# Fitting a minibinder to a TetR/AcrR family regulator

A methionine flanked by a phenylalanine and an arginine marks this largely helical site, placing greasy surface right beside a positive charge. The target is the fatty acid metabolism regulator protein of Thermosulfidibacter takaii, a TetR/AcrR family transcriptional regulator, and the design is an 83-residue minibinder.

Target sequence: MPTTSISKTRRGDKRERILKAAEKVFASKGFYPARITDIAKEAGVAEGTIYIYFDSKEDLILSIFKDKFDEWMKVLKERLAACSSALEKLRTIIGTHFTTLYENPHLAQLIQIELRACSAFMRGGSAPEMRKYLRIIEEVLKEGKERGEFRSDFNEWLAARALLGIMDEMATVWVLKKRLSLPAIVDDVLEIFYKGIKGGV

Starting binder sequence: MTLEEFIERAKELFERFGLDYDEFEKVIKYARKNGKDPLDILIDMAKFLHKAIHENDDPDEKYEFYSLLKDVMYFVMDLQEKQ

Modelled complex:
């Protein structure tokens, strides 16, 4: 059997085990108190093995975010392609955003709390991902204006950021207070936002 | 909001919720005395606010610390974009 094939399979498995372990450890202990040794123990690997794949805790938490974002973006784009209207696309954006966080509490803790305190994130480590997401929202809003689903006299750049802000606030409230069911409020958030962009009274 | 306003807001939250401000105060005073880059001081503040979120059991208090952390985060990101 080729050594390269076996080595590649084991390497992929270890990387994924490390990422899953890190997500859990960061979510439970917090980013700053978490140690690489905690992650190694959780992943069932030697500490040195983690450094084969990742340069630091910062690289690790950003890598989790970037990988999860890429997976999620692929799902979101597939769902948007199946929509027949810009309004349905907005509902799908809100629904996919909330459902992903609600179904993955460790990821939600990581995104809403841990990542935001990370210096690499604050220094722009996630800027490309945020630009991609905002651009998708802007394009949906532009589509709705062009098709007459939404009024034509609002700023897509501002509206996209407003929508992201609403979703982010609701996700934060859920993570910190556990008072809301994120899937249950999708239509309420959509209604609040849509009333500001629809046309007519 | 200025760096001084963020520091004052953090102090008010720690005092309001009866949390130990001494370590935060020492780190910030040292950083200011030695002319540390305001960006790095804000990152240090973010670390302390994050600690306050994790060490607090009250969801409403956690939210207050998180709100300030979020403001710090956006201010740091704005400074980075100007470069």
């Amino acid at each position: 059997m080729p050594t390269t094939s076996i080595s590649k399979t084991r390497r992929g498995d270890k990387r994924e085990r490390i990422l899953k372990a890190a997500e859990k450890v960061f979510a439970s202990k917090g980013f700053y108190p978490a140690r690489i040794t905690d992650i190694a123990k959780e992943a069932g690997v030697a500490e040195g093995t983690i450094y084969i794949y990742f340069d630091s805790k910062e690289d690790l938490i950003l890598s989790i975010f970037k990988d999860k974002f890429d997976e999620w973006m692929k799902v979101l784009k597939e769902r948007l392609a199946a929509c027949s209207s810009a309004l349905e696309k907005l509902r799908t954006i809100i629904g996919t955003h909330f459902t992903t966080l609600y179904e993955n509490p460790h990821l939600a803790q990581l995104i809403q709390i841990e990542l935001r305190a990370c210096s690499a994130f604050m220094r722009g480590g996630s800027a490309p991902e945020m630009r991609k997401y905002l651009r998708i929202i802007e394009e949906v809003l532009k589509e709705g204006k062009e098709r007459g689903e939404f009024r034509s006299d609002f700023n897509e750049w501002l509206a996209a950021r407003a929508l992201l802000g609403i979703m982010d606030e609701m996700a934060t409230v859920w993570v910190l207070k556990k008072r809301l069911s994120l899937p249950a409020i999708v239509d309420d958030v959509l209604e609040i936002f849509y009333k500001g962009i629809k046309g007519g009274v | 909001m200025t760096l001084e306003e963020f520091i004052e807001r953090a102090k008010e939250l720690f005092e309001r919720f009866g949390l130990d401000y001494d370590e935060f105060e020492k780190v910030i005073k040292y950083a200011r005395k030695n002319g540390k880059d305001p960006l790095d001081i804000l990152i240090d503040m973010a670390k302390f606010l994050h600690k306050a979120i994790h060490e607090n059991d009250d969801p409403d208090e956690k939210y207050e610390f998180y709100s300030l952390l979020k403001d710090v985060m956006y201010f740091v990101m704005d400074l980075q974009e100007k470069q």

All structures and binding changes here come from computer prediction, and none is measured. Each variant applies its edits to the running best, which at first is the starting binder.

## The surface around target Met122

After I43Y+D44L+Q80Y, does the binder attach to the target better than before?

Yes, it is predicted to attach better, and this variant becomes the running best. On binder helix 3, Ile43 rests against target Ser119, while the larger Tyr43 also reaches Met122 and Arg123. On helix 4, Tyr80 lies against target Arg123, as Gln80 does. Binder position 44 makes no lasting contact either way, and binder Asp40 loses its salt bridge to Arg123. Aromatic rings covering the long methionine and arginine side chains may outweigh that loss, though no edit can be credited alone.

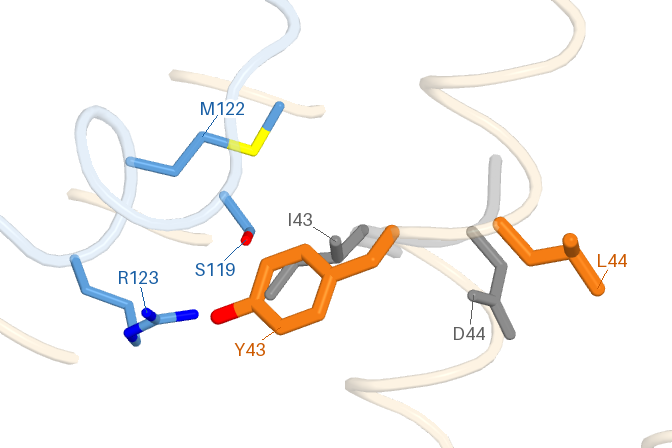
I43Y and D44L with target Ser119, Met122 and Arg123, showing old side chains in gray, new ones in orange and target residues in blue. These views use one predicted model apiece and draw its polar contacts as dashes; the text follows the consensus of the predictions, so the two can differ.

Is Y43R+I53V good or bad for binding?

Very bad, the prediction says, and the running best stands. The variant has no reliable placement on the target, so its new contacts are unknown. Arg43 would replace the ring lying against target Ser119, Met122 and Arg123 with a positive charge, which Arg123 may repel. Valine also shortens binder Ile53, which only grazes target Ile113 and Leu176.

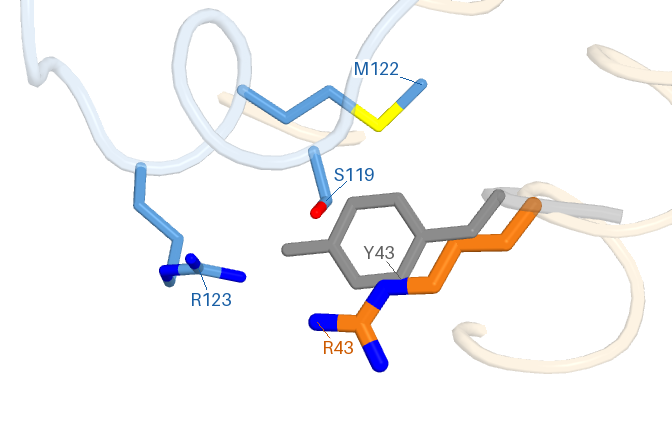
Y43R with target Ser119, Met122 and Arg123.

## Target Thr172 and the Tyr32 loop

How does K29E+E61H+Y66A affect the binder's recognition of the target?

Predicted recognition improves, and all three edits are carried forward. Tyr66, on binder helix 4, presses against target Ile113, Arg116, Thr172 and Leu176, with hydrogen bonds to Arg116, Thr172 and the Gln112 backbone. Ala66 keeps only glancing contact. Meanwhile, binder Ile53 gains packing with target Ile113, Lys62 with Leu176, and Tyr63 with Val173. Removing the ring may let its neighbours settle closer. Binder positions 29 and 61 stay off the target, but their edits could contribute too.

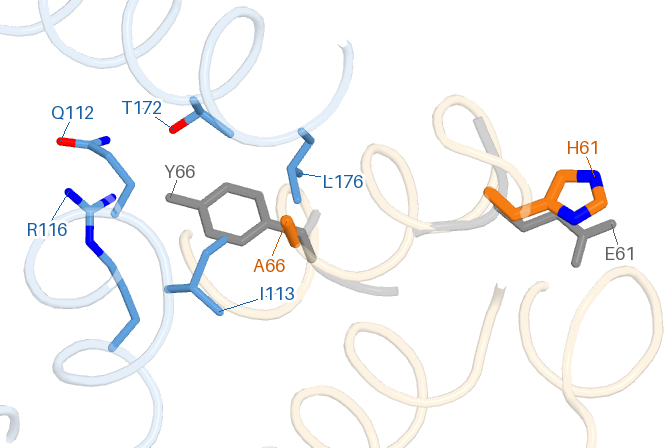
Y66A and E61H with target Gln112, Ile113, Arg116, Thr172 and Leu176.

Is K51M+F65L likely to strengthen binding?

No, it is expected to weaken it, and the edits are dropped. On binder helix 3, Met51 reaches target Pro33, whereas Lys51 has no stable partner on the target. Binder position 65 makes no sustained contact as phenylalanine or leucine. The contacts do not explain this decline.

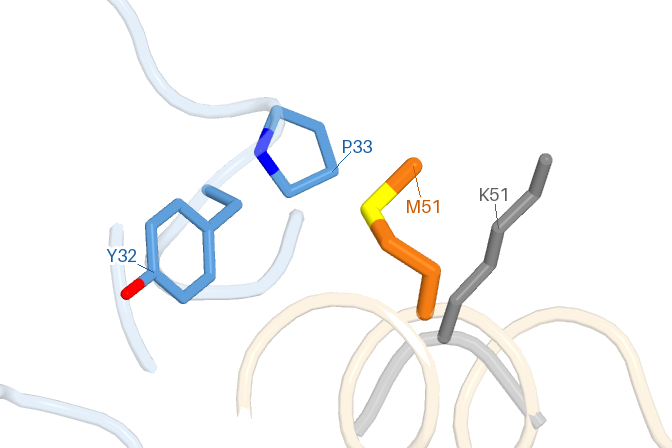
K51M with target Tyr32 and Pro33.

## The target helix from Glu169 to Lys177

Does Y63K+L69Q+M77Q make this a weaker binder?

Yes, a far weaker one in the prediction, so it is set aside. In the running best, binder Tyr63 hydrogen-bonds to target Glu169 and lies along Thr172, Val173 and Lys177. Binder Leu69 meets target Arg116 and Ala117, and binder Met77 meets Phe121 and Met122. The variant finds no convincing bound position, plausibly because so much of helix 4's packing surface turns polar or charged.

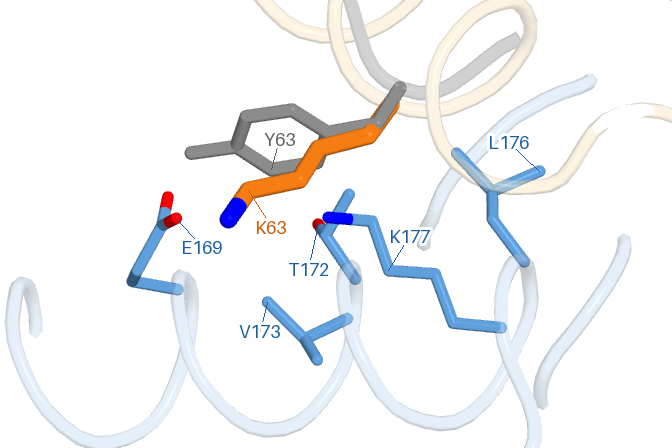
Y63K, overlaid on the earlier design's pose, with target Glu169, Thr172, Val173, Leu176 and Lys177.

Does the binder attach better after Y63E+M73Q+Y80D?

No, it is modelled as attaching much less well, and the running best is unchanged. Binder Glu63 forms a salt bridge with target Lys177, but sits near the like charge of Glu169, the tyrosine's hydrogen-bond partner. Binder Gln73 keeps the methionine's contacts with target Phe121 and Met122 but loses Arg116, and Asp80 scarcely reaches target Arg123. Elsewhere, binder Ala46 and Lys70 gain contacts while His50, Leu69 and Met77 lose some. The gains apparently cannot offset lost packing and charge repulsion.

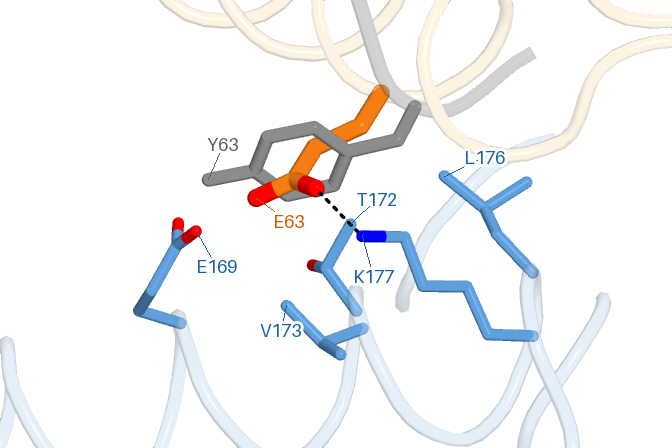
Y63E with target Glu169, Thr172, Val173, Leu176 and Lys177.

Good or bad for binding: Y63D+Y80D?

Very bad, by prediction, and neither edit is kept. No dependable complex emerges. Aspartate is probably too short to replace the ring of binder Tyr63 along the target helix or that of Tyr80 against target Arg123. At position 63 it would also bring negative charge toward target Glu169.

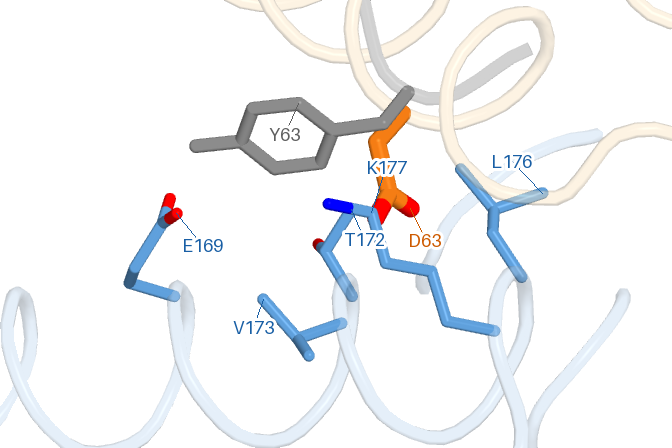
Y63D, overlaid on the earlier design's pose, with target Glu169, Thr172, Val173, Leu176 and Lys177.

## Around target Glu114 and Arg116

What does A46W+H50T do to recognition of the target?

Computed recognition suffers greatly, and the variant is discarded. His50, on binder helix 3, nestles among target Gly30, Tyr32, Glu114 and Ala117 and hydrogen-bonds to Glu114. One turn away, binder Ala46 just brushes target Ala117 and Met122. Threonine may fall short of Glu114, and tryptophan may crowd the interface, but the variant's placement is too uncertain to tell.

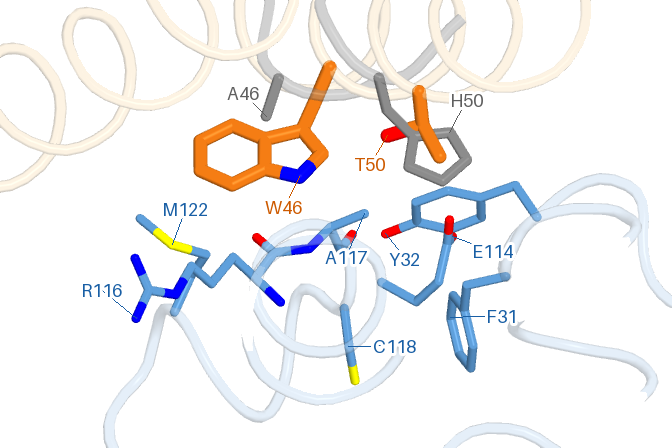
H50T and A46W with target residues including Tyr32, Glu114, Ala117 and Met122.

Is H50V+K62W+L69Y likely to tighten binding?

No, predicted binding is far weaker, so the running best holds. There is no trustworthy bound structure to inspect. Valine cannot form the hydrogen bond that binder His50 makes with target Glu114. The other edits put bulky rings where binder Lys62 meets target Leu176 and binder Leu69 meets Arg116 and Ala117. Either the missing bond or crowding could be responsible.

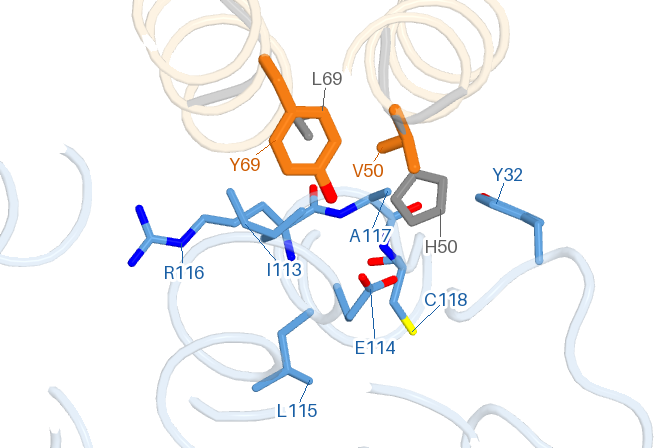
H50V and L69Y, overlaid on the earlier design's pose, with target residues including Tyr32, Glu114, Arg116 and Ala117.

Does A66Y+L69I+Y80E weaken the binder's hold?

Yes, the modelled hold is much weaker, and the edits are left behind. The restored binder Tyr66 regains hydrogen bonds to target Arg116 and Thr172. However, Ile69 only skims target Arg116 and Met122, where leucine sits against Arg116 and Ala117. Binder Glu80 hardly meets target Arg123 despite their opposite charges. Looser packing may be the cost, and the tyrosine's return may add to it.

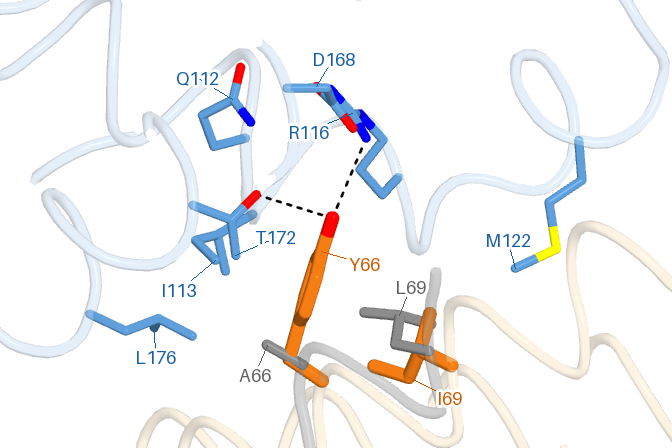
A66Y and L69I with target residues including Ile113, Arg116, Met122, Thr172 and Leu176.

With I53N+M73T+Y80Q, does the binder attach better than before?

No, predicted attachment is far poorer, and the running best remains. Binder Asn53 makes only faint contact with target Ile113 and Leu176, where isoleucine rests against Ile113. Binder Thr73 still meets target Phe121 and Met122, but trades packing against Arg116 for a hydrogen bond to its backbone. Binder Gln80 keeps contact with target Arg123, and Lys70 gains a hydrogen bond to target Thr172. The added bonds seem a poor exchange for nonpolar surface, perhaps because polar groups must shed water to form them.

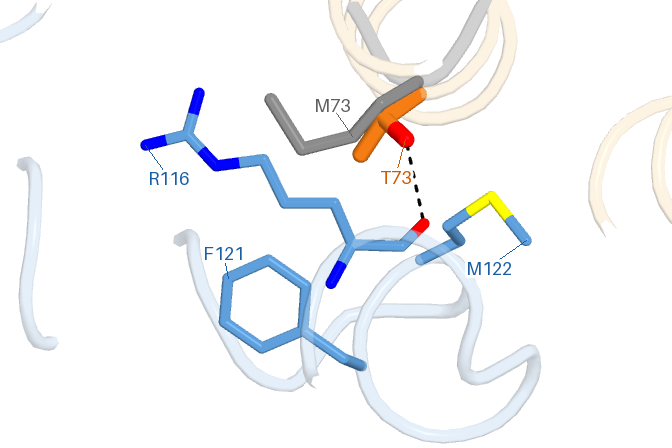
M73T with target Arg116, Phe121 and Met122.

What is the effect of Y43D+H50K+D60Q on recognition?

Recognition is predicted to suffer badly, and the variant is not kept. It cannot be placed with confidence, so only the old contacts offer clues. Asp43 removes the binder's ring from target Ser119, Met122 and Arg123, and Gln60 cannot keep the salt bridge from binder Asp60 to target Lys177. Binder Lys50 could pair with target Glu114 in principle, but its flexible chain may not fill the space as histidine does.

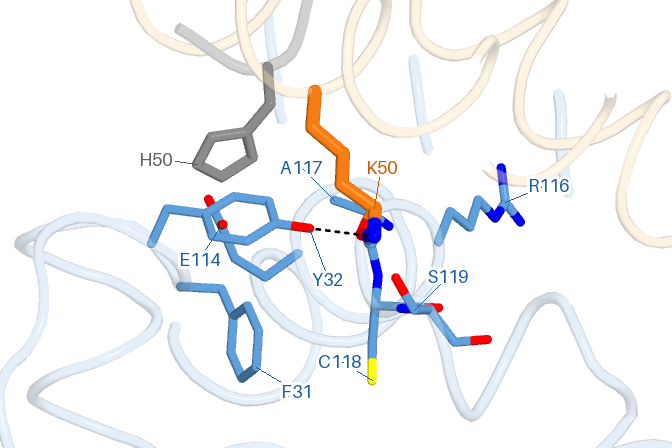
H50K with target residues including Phe31, Tyr32, Glu114 and Ala117.

## Along binder helix 4, from target Met122 to Lys177

Is V27K+V76A likely to strengthen binding?

Yes, stronger binding is predicted, and this variant becomes the running best. Binder Ala76 touches target Met122 as valine does, while position 27, on helix 2, stays clear of the target. Binder Met77 loses its contact with target Phe121. These contacts leave the gain unexplained, and it could come from either edit.

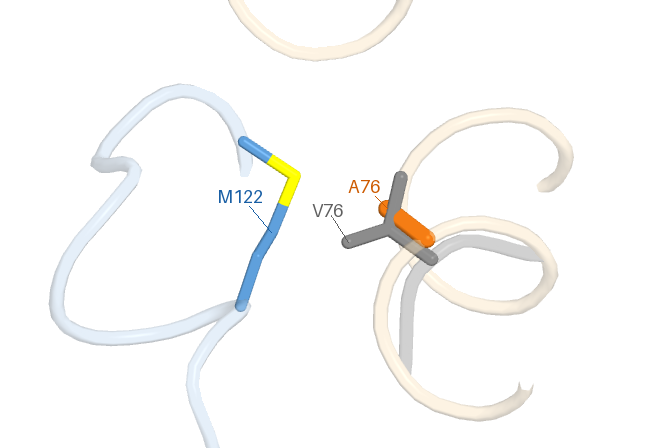
V76A with target Met122.

Does K47I+Y63S make the binder weaker?

Yes, it is computed to be weaker, and both edits are dropped. On helix 3, binder Ile47 preserves the lysine's contact with target Tyr32. Binder Ser63 loses the tyrosine's hydrogen bond to target Glu169 and its broad packing, merely brushing Leu176 and Lys177. That is the likelier cause, suggesting that a hydroxyl needs the ring's reach and surface here.

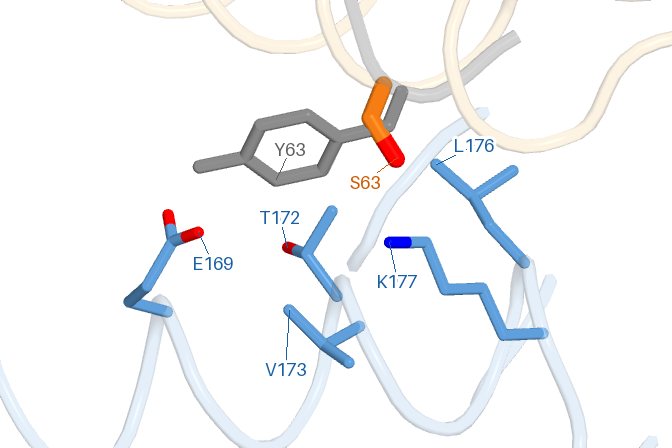
Y63S with target Glu169, Thr172, Val173, Leu176 and Lys177.

After P59V+K62W+A66Y, does the binder attach more firmly?

No, it is expected to attach far less well, and the running best stays. No credible docked arrangement appears. Before the edits, binder Pro59 rests on target Lys177, Lys62 rests on target Leu176, and Ala66 lightly touches that same leucine. Two large rings may overcrowd this patch, and replacing proline may alter the beginning of helix 4.

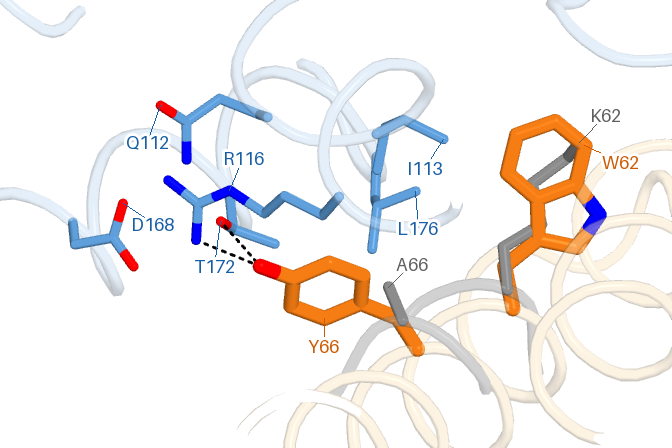
A66Y and K62W with target residues including Ile113, Arg116, Asp168, Thr172 and Leu176.

## The whole interface

The overall best carries V27K+K29E+I43Y+D44L+E61H+Y66A+V76A+Q80Y. It is predicted to bind far better than the starting design, with a confidently modelled interface.

Final binder sequence: MTLEEFIERAKELFERFGLDYDEFEKKIEYARKNGKDPLDILYLMAKFLHKAIHENDDPDHKYEFASLLKDVMYFAMDLYEKQ

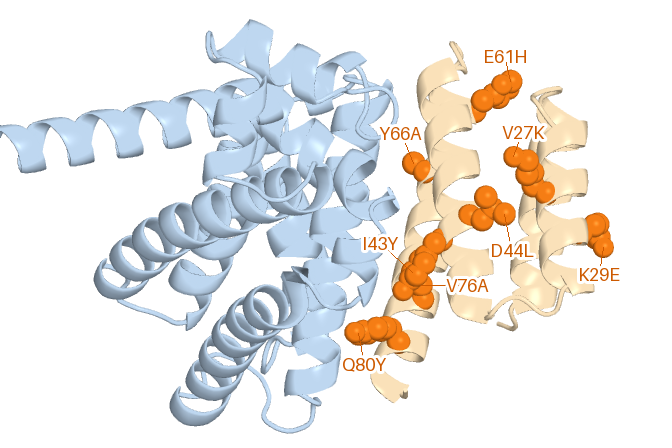
The final complex, with the target in pale blue, the binder in pale orange and side chains that differ from the start as orange spheres.

The predictions favor rings that both pack and hydrogen-bond at the target's glutamates: binder His50 at Glu114, supported by His54, and binder Tyr63 at Glu169. Every variant replacing His50 or Tyr63 fares worse, although always alongside other edits.

Around target Met122 and Arg123, they favor tyrosines at binder positions 43 and 80 and methionines at 73 and 77, with alanine sufficient at 76. Nonpolar binder Ile53 and Leu69 cover the target's stretch from Ile113 to Ala117, and the best designs keep position 66 small. Salt bridges join binder Asp60 to target Lys177, and binder Lys70, which is never edited, to Asp168 and Glu169.

Because the edits come in groups, each preference is an inference. Taken together, the predictions argue against charged residues in place of the tyrosines at 43, 63 and 80, bulky rings at 46, 62, 66 or 69, and trading nonpolar packing for extra hydrogen bonds.